The target is a protein known as Orphan protein.

Target sequence: MRAWLAASLLLLLSGQVTAHQLKAAMTTVLINERTGNLELMHRFYLHDTEHAVETLIGGHADLFKHAKDRAEFAKYVNRKVALQLADKTPLKLSLVGQEVDGKFFWVYQETQIPADFSALRMQHGALRDVWADQVNMVNFEGKGKVKTLHFDGEDNWLTVHFDK

Starting minibinder sequence: MTEEEKKLKEEALAILDKEYVVFMKETKKLLKALKELGAPEEVIADANEYKYEVVEGYYRLFRKIMALQ

Modelled complex:
């Protein structure tokens, strides 16, 4: 039996739990020494982004059809995500792209890798002003072992410490 | 890929994401409980290492499922 058919049966048996009920976003921060950039790749559920755009500007949003809606959400994300050095010096995040892929919407940001750091401060508020139970999960890759932050509840600035 | 197969793929990713979020929330509680218990630093470090192994596995599996044709 194909694994995909077995997964469908499991979903039916597990009741009403579906992707559209989960209020989460997943972000990778890649410390990419090959490019010289910290690269941020944010993954949102597409339906959540459409609701958020409708909340921000009103009316009906369609991220498949309307580049304006895609750009509006990406700009919103750029306002809700911040990185700082341990001493609170801000890192300027540049919005570099966004795209729809299946049921997901991706937003990409980048900044230059700082010359010397053992920690970063992060704020990730995207969609947490829309849903009280939104959780934003962040993994940091490319500087030793993977490290994580997760933003929920009243979290604002959190600090990740790297081993090297 | 058929429409039914695409739906199953999306549902599998949703299950994986749900499991990952629940794991991370419960692991945060576990680490808090271990610290309140006064657990040795080595035990807390092992719990963190377990967490990071799951994080790596989650992202690897997610990417593989996303790539299914």
């Amino acid at each position: 039996m194909r694994a995909w058919l077995a997964a469908s049966l499991l979903l039916l048996l597990s009741g009403q739990v579906t992707a559209h009920q989960l209020k989460a976003a997943m972000t990778t921060v890649l410390i990419n020494e090959r490019t010289g950039n910290l690269e941020l790749m944010h993954r949102f559920y597409l339906h959540d982004t459409e609701h958020a755009v409708e909340t921000l500007i009103g009316g009906h949003a369609d991220l498949f059809k309307h580049a304006k809606d895609r750009a509006e959400f990406a700009k919103y994300v750029n306002r809700k995500v911040a990185l700082q050095l341990a001493d609170k010096t801000p890192l300027k995040l540049s919005l570099v792209g966004q795209e729809v892929d299946g049921k997901f919407f991706w937003v990409y940001q980048e900044t230059q890798i700082p010359a010397d750091f053992s920690a970063l401060r992060m704020q990730h508020g995207a969609l947490r002003d829309v849903w009280a139970d939104q959780v934003n999960m962040v993994n940091f890759e490319g500087k030793g072992k993977v490290k994580t932050l997760h933003f929920d509840g009243e979290d604002n600035w959190l600090t990740v410490h790297f081993d090297k | 890929m058929t429409e039914e197969e695409k739906k199953l793929k999306e549902e599998a990713l949703a299950i994986l994401d749900k499991e990952y979020v629940v794991f991370m929330k419960e692991t945060k509680k576990l680490l808090k409980a271990l610290k309140e218990l006064g657990a040795p630093e080595e035990v807390i470090a092992d719990a963190n290492e377990y967490k990071y192994e799951v994080v790596e596995g989650y992202y690897r599996l997610f990417r593989k499922i996303m790539a299914l044709q």

Every structure and effect described here comes from computer prediction, not from measurement.

With the starting design as the template, what happens when the binder takes M24→R, Y59→E and M66→H? Predicted binding is sharply reduced. In the template, M24 rests on target M137, Y59 lies against target N139, and M66 grazes target D101 and F104. The variant has no reliable placement on the target. Putting charges into two packing sites may be costly, but no single edit can be blamed.

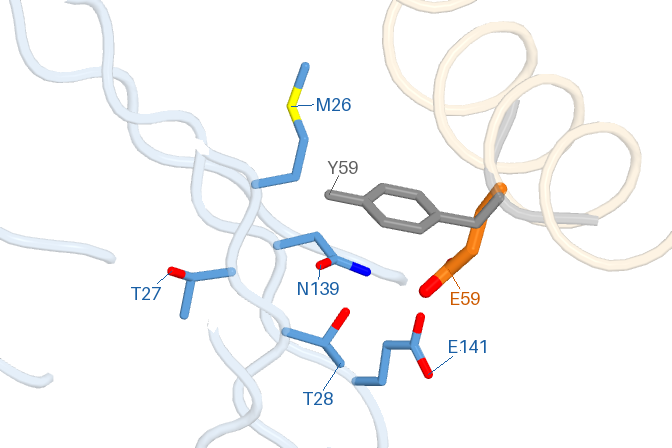
Binder Y59→E, overlaid on the template's pose near target T28, N139 and E141, with the old side chain gray, the new one orange and target residues blue. Only one of the repeated predictions is pictured each time, with dashes for its possible hydrogen bonds; the discussion ignores those that don't recur across predictions.

What does V21→A do on the binder's first helix? It is predicted to weaken binding greatly. V21 fits against target L22 and M137, and with alanine there the model cannot settle on a complex. The smaller side chain probably leaves this hydrophobic patch underfilled.

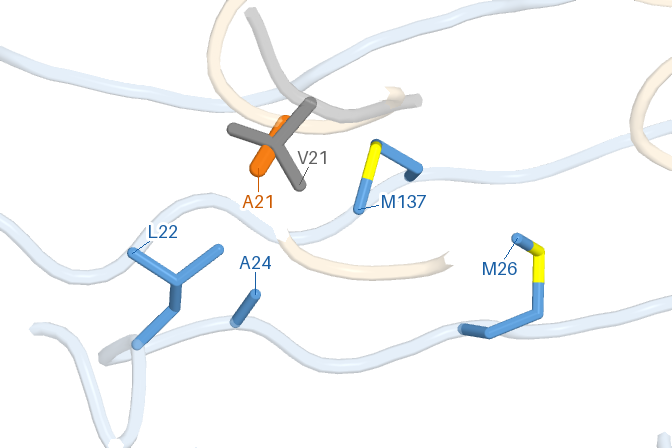
Binder V21→A near target L22, A24, M26 and M137.

How does the binder fare with E5→L, I15→W and K28→H? Predicted binding drops steeply, and no dependable pose emerges. E5 and I15 have no lasting contact with the target, whereas K28 lies along target H150 and forms a salt bridge with target D152. Histidine is shorter and mostly uncharged, so losing that pairing is a plausible cause, though the other edits may contribute.

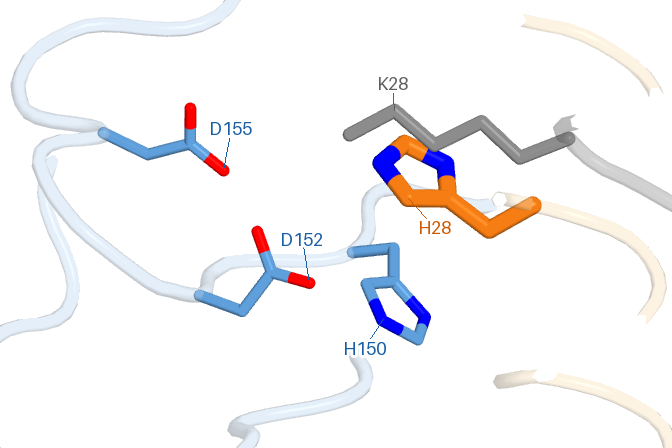
Binder K28→H beside target H150, D152 and D155.

What follows from F62→H on the binder's second helix? This edit is predicted to weaken binding severely. F62 sits against target R43 and F104, while the histidine variant cannot be placed with confidence. The site seems to prefer a larger, nonpolar ring.

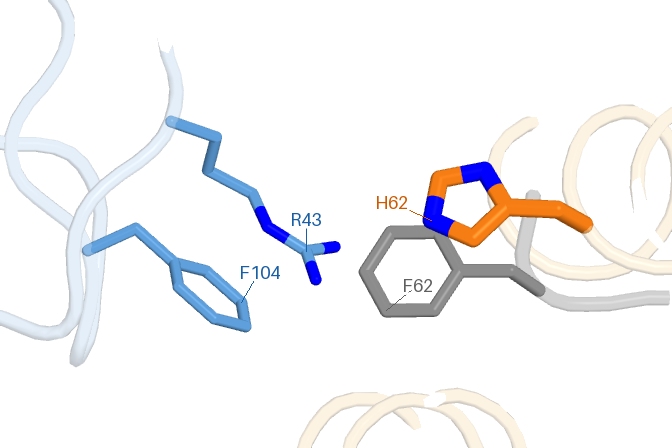
Binder F62→H next to target R43 and F104.

Does L8→I in the binder make a difference? Predicted binding is essentially unchanged. Neither side chain keeps in touch with the target, so this conservative swap has little to disturb.

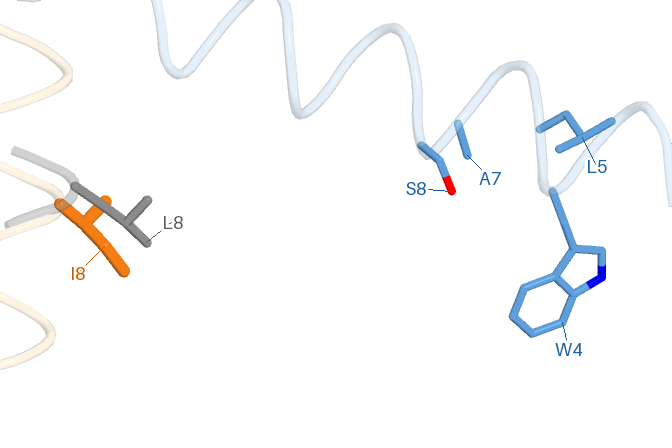
Binder L8→I with target W4, L5, A7 and S8.

What about L8→F at the same position? Predicted binding stays about level. The ring finds no stable partner on the target, and although binder F62 now reaches target W106, no clear benefit follows. The starting design remains the template.

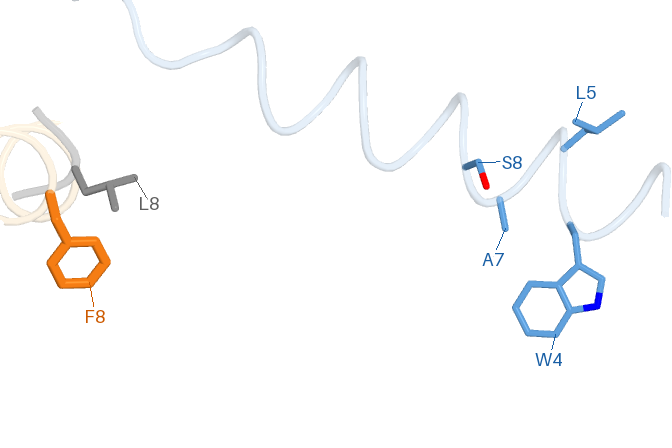
Binder L8→F with target W4, L5, A7 and S8.

What comes of pairing E19→P with Y58→F in the binder? The step leaves predicted binding roughly unchanged and is not kept. Position 19 stays out of the interface, while removing the Y58 hydroxyl ends a hydrogen bond to target R43.

The pose also shifts. Binder E10 gains contact with target G102 and F104 but nears the like charge of target D101, and binder V21, K28 and F62 part from target M137, H150 and R43, respectively. These changes may offset one another, and the Y58 hydrogen bond appears dispensable.

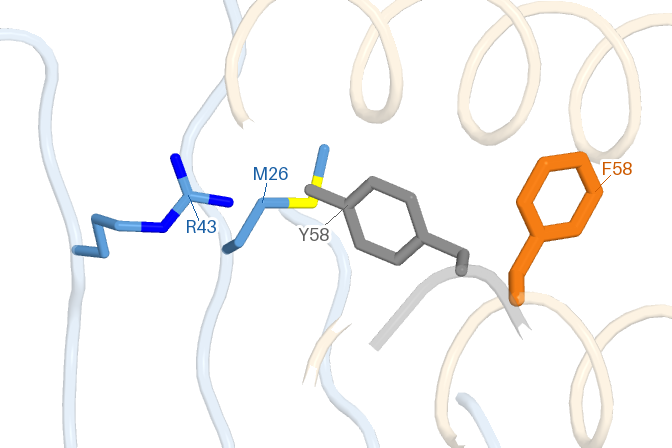
Binder Y58→F near target M26 and R43.

How do the binder edits M24→Q and Y59→F play out? Together they are predicted to weaken binding by a wide margin. Q24 still meets target M137, and F59 still meets target N139. Elsewhere, binder K28 leaves target H150 and binder Y58 loses its bond to target R43. Both losses also occur in the previous step at no overall cost, so the contacts do not readily explain this drop.

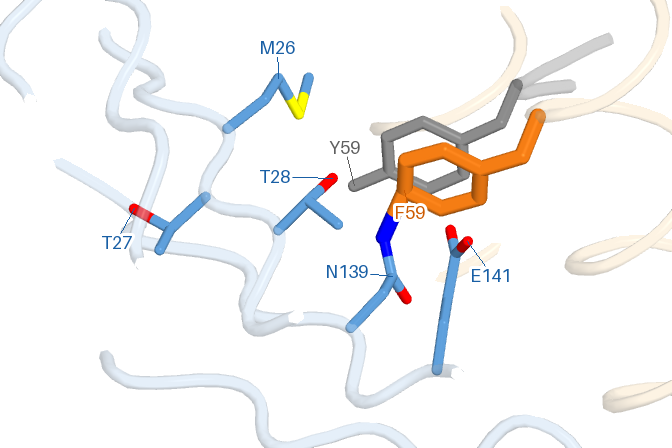
Binder Y59→F near target T28, N139 and E141.

What if the binder carries E11→P, M24→F and Y59→Q? Predicted binding is much reduced, with no trustworthy pose. E11 has no regular target partner, but proline could disrupt its helix. The other edits alter the side chains facing target M137 and N139, so the causes cannot be separated.

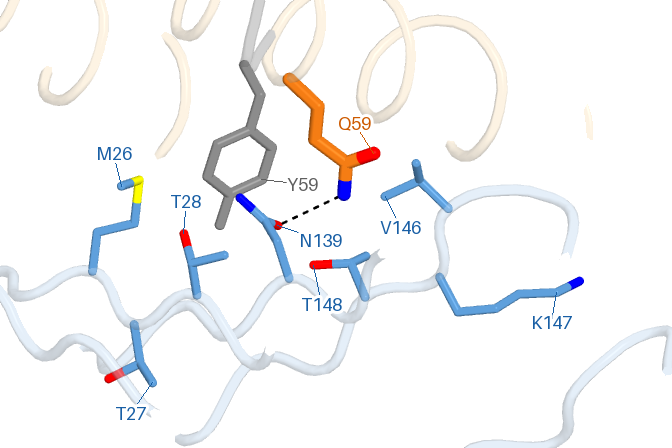
Binder Y59→Q near target T28, N139, V146 and T148.

What does the binder edit M24→T do by itself? A large reduction in binding is predicted. Methionine lies against target M137, and the threonine variant finds no convincing position. Threonine branches close to the backbone and is a poor helix former, so its shape may matter as much as any lost contact.

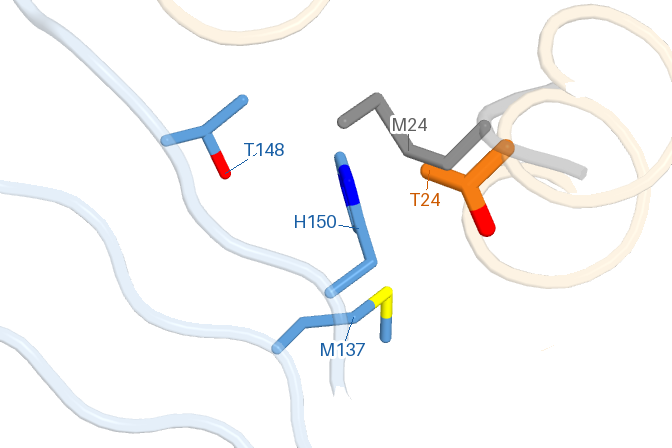
Binder M24→T near target M137, T148 and H150.

How does the binder respond to E11→W? The edit is predicted to strengthen binding, and this variant becomes the template. Glutamate makes no persistent target contact, while tryptophan just brushes target T18. The broad ring may cover a little extra surface, but so faint a contact explains little of the gain.

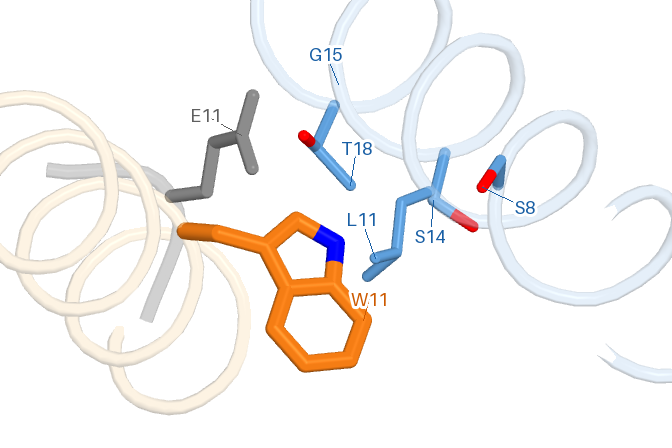
Binder E11→W near target L11, S14, G15 and T18.

On this template, what is the effect of V21→L with E56→D? Predicted binding is heavily reduced, and the pose becomes uncertain. Binder V21 rests on target L22 and M137, and binder E56 on target V146. Leucine may crowd its site, or aspartate may fall short of its partner. Taken with V21→A, this hints at a size preference at position 21, without isolating it.

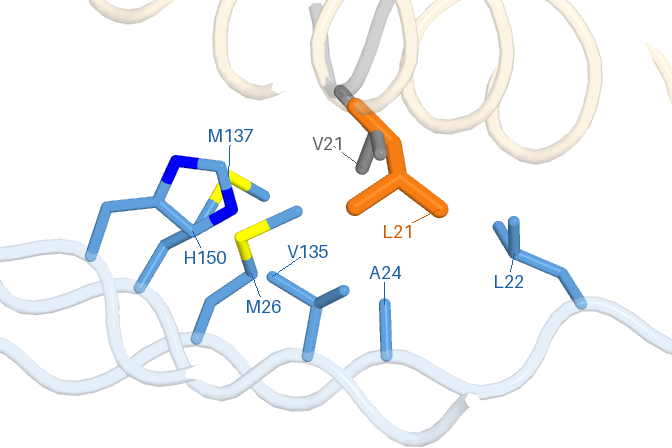
Binder V21→L among target L22, M26, V135 and M137.

What happens when two binder charges are reversed, with E10→K and K25→E? The pair is predicted to weaken binding drastically, and the model offers no credible arrangement. In the template, E10 lies against target K103 and K25 against target H150. The edits could put a positive charge beside target K103 and a negative one near target D152, so repulsion at either site is possible.

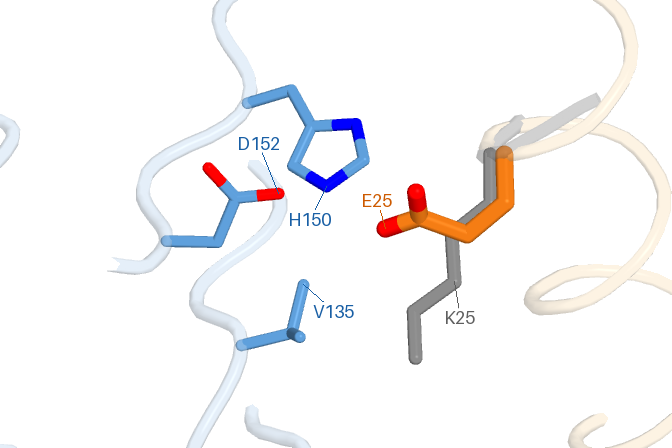
Binder K25→E, overlaid on the template's pose near target V135, H150 and D152.

Where do A14→I and Y20→Q take the binder? Predicted binding is improved, and both edits join the template. A14 has no steady partner, but I14 reaches target F104, a natural match for a hydrophobic side chain. Y20 touches target M26 and M137, whereas Q20 keeps only M137.

The binder also repositions. Its E10 gains contact with target F104 and a hydrogen bond to the backbone of target K103, and its V21 trades target M137 for V135. Binder Y58 and Y59 lose hydrogen bonds to target R43 and N139. Better coverage of F104 may drive the gain, though neither edit is tested alone.

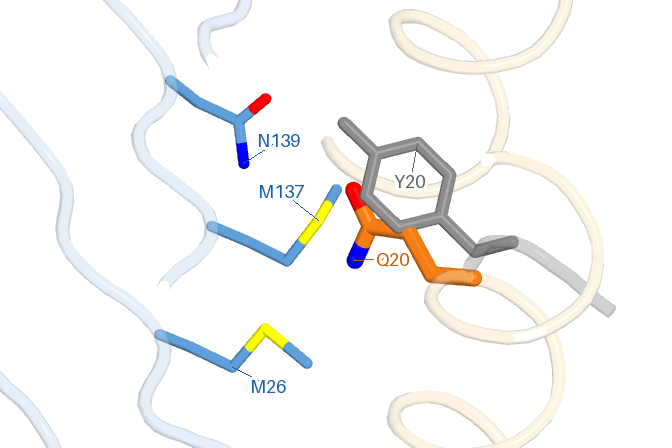
Binder Y20→Q near target M26, M137 and N139.

What results from E10→D, M24→G and Y58→F in the binder? The combination is predicted to strengthen binding, and all three edits are carried forward. D10 no longer touches target G102, but retains the negative charge, the bond to the backbone of target K103, and the packing on target K103 and F104. M24 lies against target M137 and H150, while G24 only skims H150. Position 58 has no steady contact before or after.

Binder E56 gains a hydrogen bond to the backbone of target V146, while binder Q20 leaves target M137 and binder K28 loses a hydrogen bond to target H150. Methionine is evidently not essential at position 24 here. Glycine may allow a closer approach in the shifted pose, but credit belongs to the edits as a group.

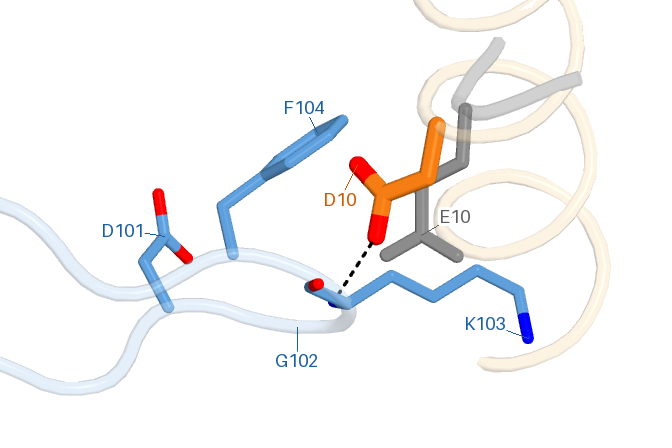
Binder E10→D beside target D101, G102, K103 and F104.

How do K18→E and E53→N affect the binder? Predicted binding is about the same, so the template stands. K18 leans on target L22, which E18 scarcely reaches. N53 makes a glancing contact with target K145 that E53 lacks, and binder Q20 returns to target M137. These small changes may balance out.

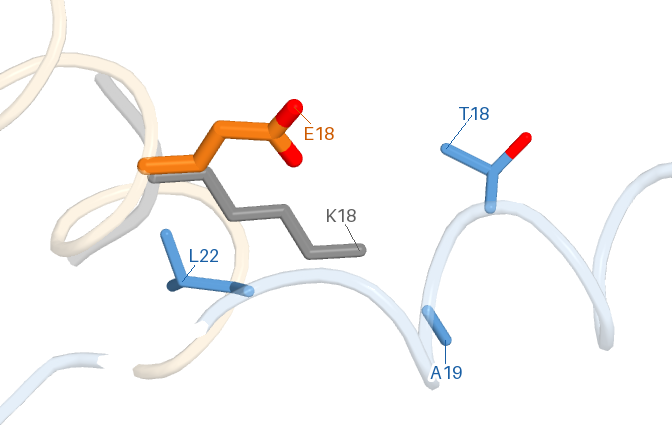
Binder K18→E near target T18, A19 and L22.

The best design overall carries E10→D, E11→W, A14→I, Y20→Q, M24→G and Y58→F. Its predicted binding is greatly improved over the start, and its interface is modelled with confidence.

Final sequence: MTEEEKKLKDWALIILDKEQVVFGKETKKLLKALKELGAPEEVIADANEYKYEVVEGFYRLFRKIMALQ

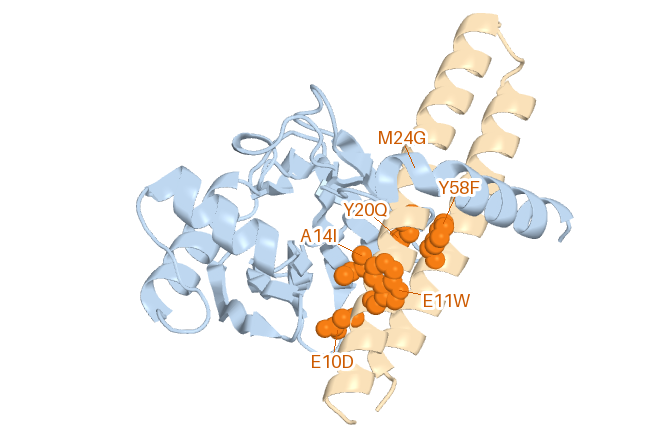
The whole final complex, with the target pale blue, the binder pale orange and the side chains that differ from the start as orange spheres.

For this target, the predictions favor hydrophobic side chains on the binder's first helix: L13 and I14 against target F104, and V21 against target L22 and V135. Polar residues accompany them. Binder D10 bonds to the backbone of target K103, binder D17 pairs with target R43 and Y45, and binder Q20 rests on target M26. Positive charges at binder K6 and K28 meet acidic partners, target D101 for the former and target D152 and D155 for the latter.

On the second helix, binder Y52, V55, Y59 and M66 cover target K147, T148, T28 and W106, respectively. Binder E49 pairs with target K145, binder E56 bonds to the backbone of target V146, and binder Y59 and R63 engage target E141. Many of these contacts are never tested by an edit.

The clearest things to avoid in the binder are alanine at 21, threonine at 24 and histidine at 62, each predicted to be very costly alone in the starting design. Reversing the charges at 10 and 25, or replacing K28 or Y59, is disfavored only in combinations. Binder positions 8, 18, 53 and 58 appear tolerant, while tryptophan at 11 is favored for reasons its contacts leave unclear.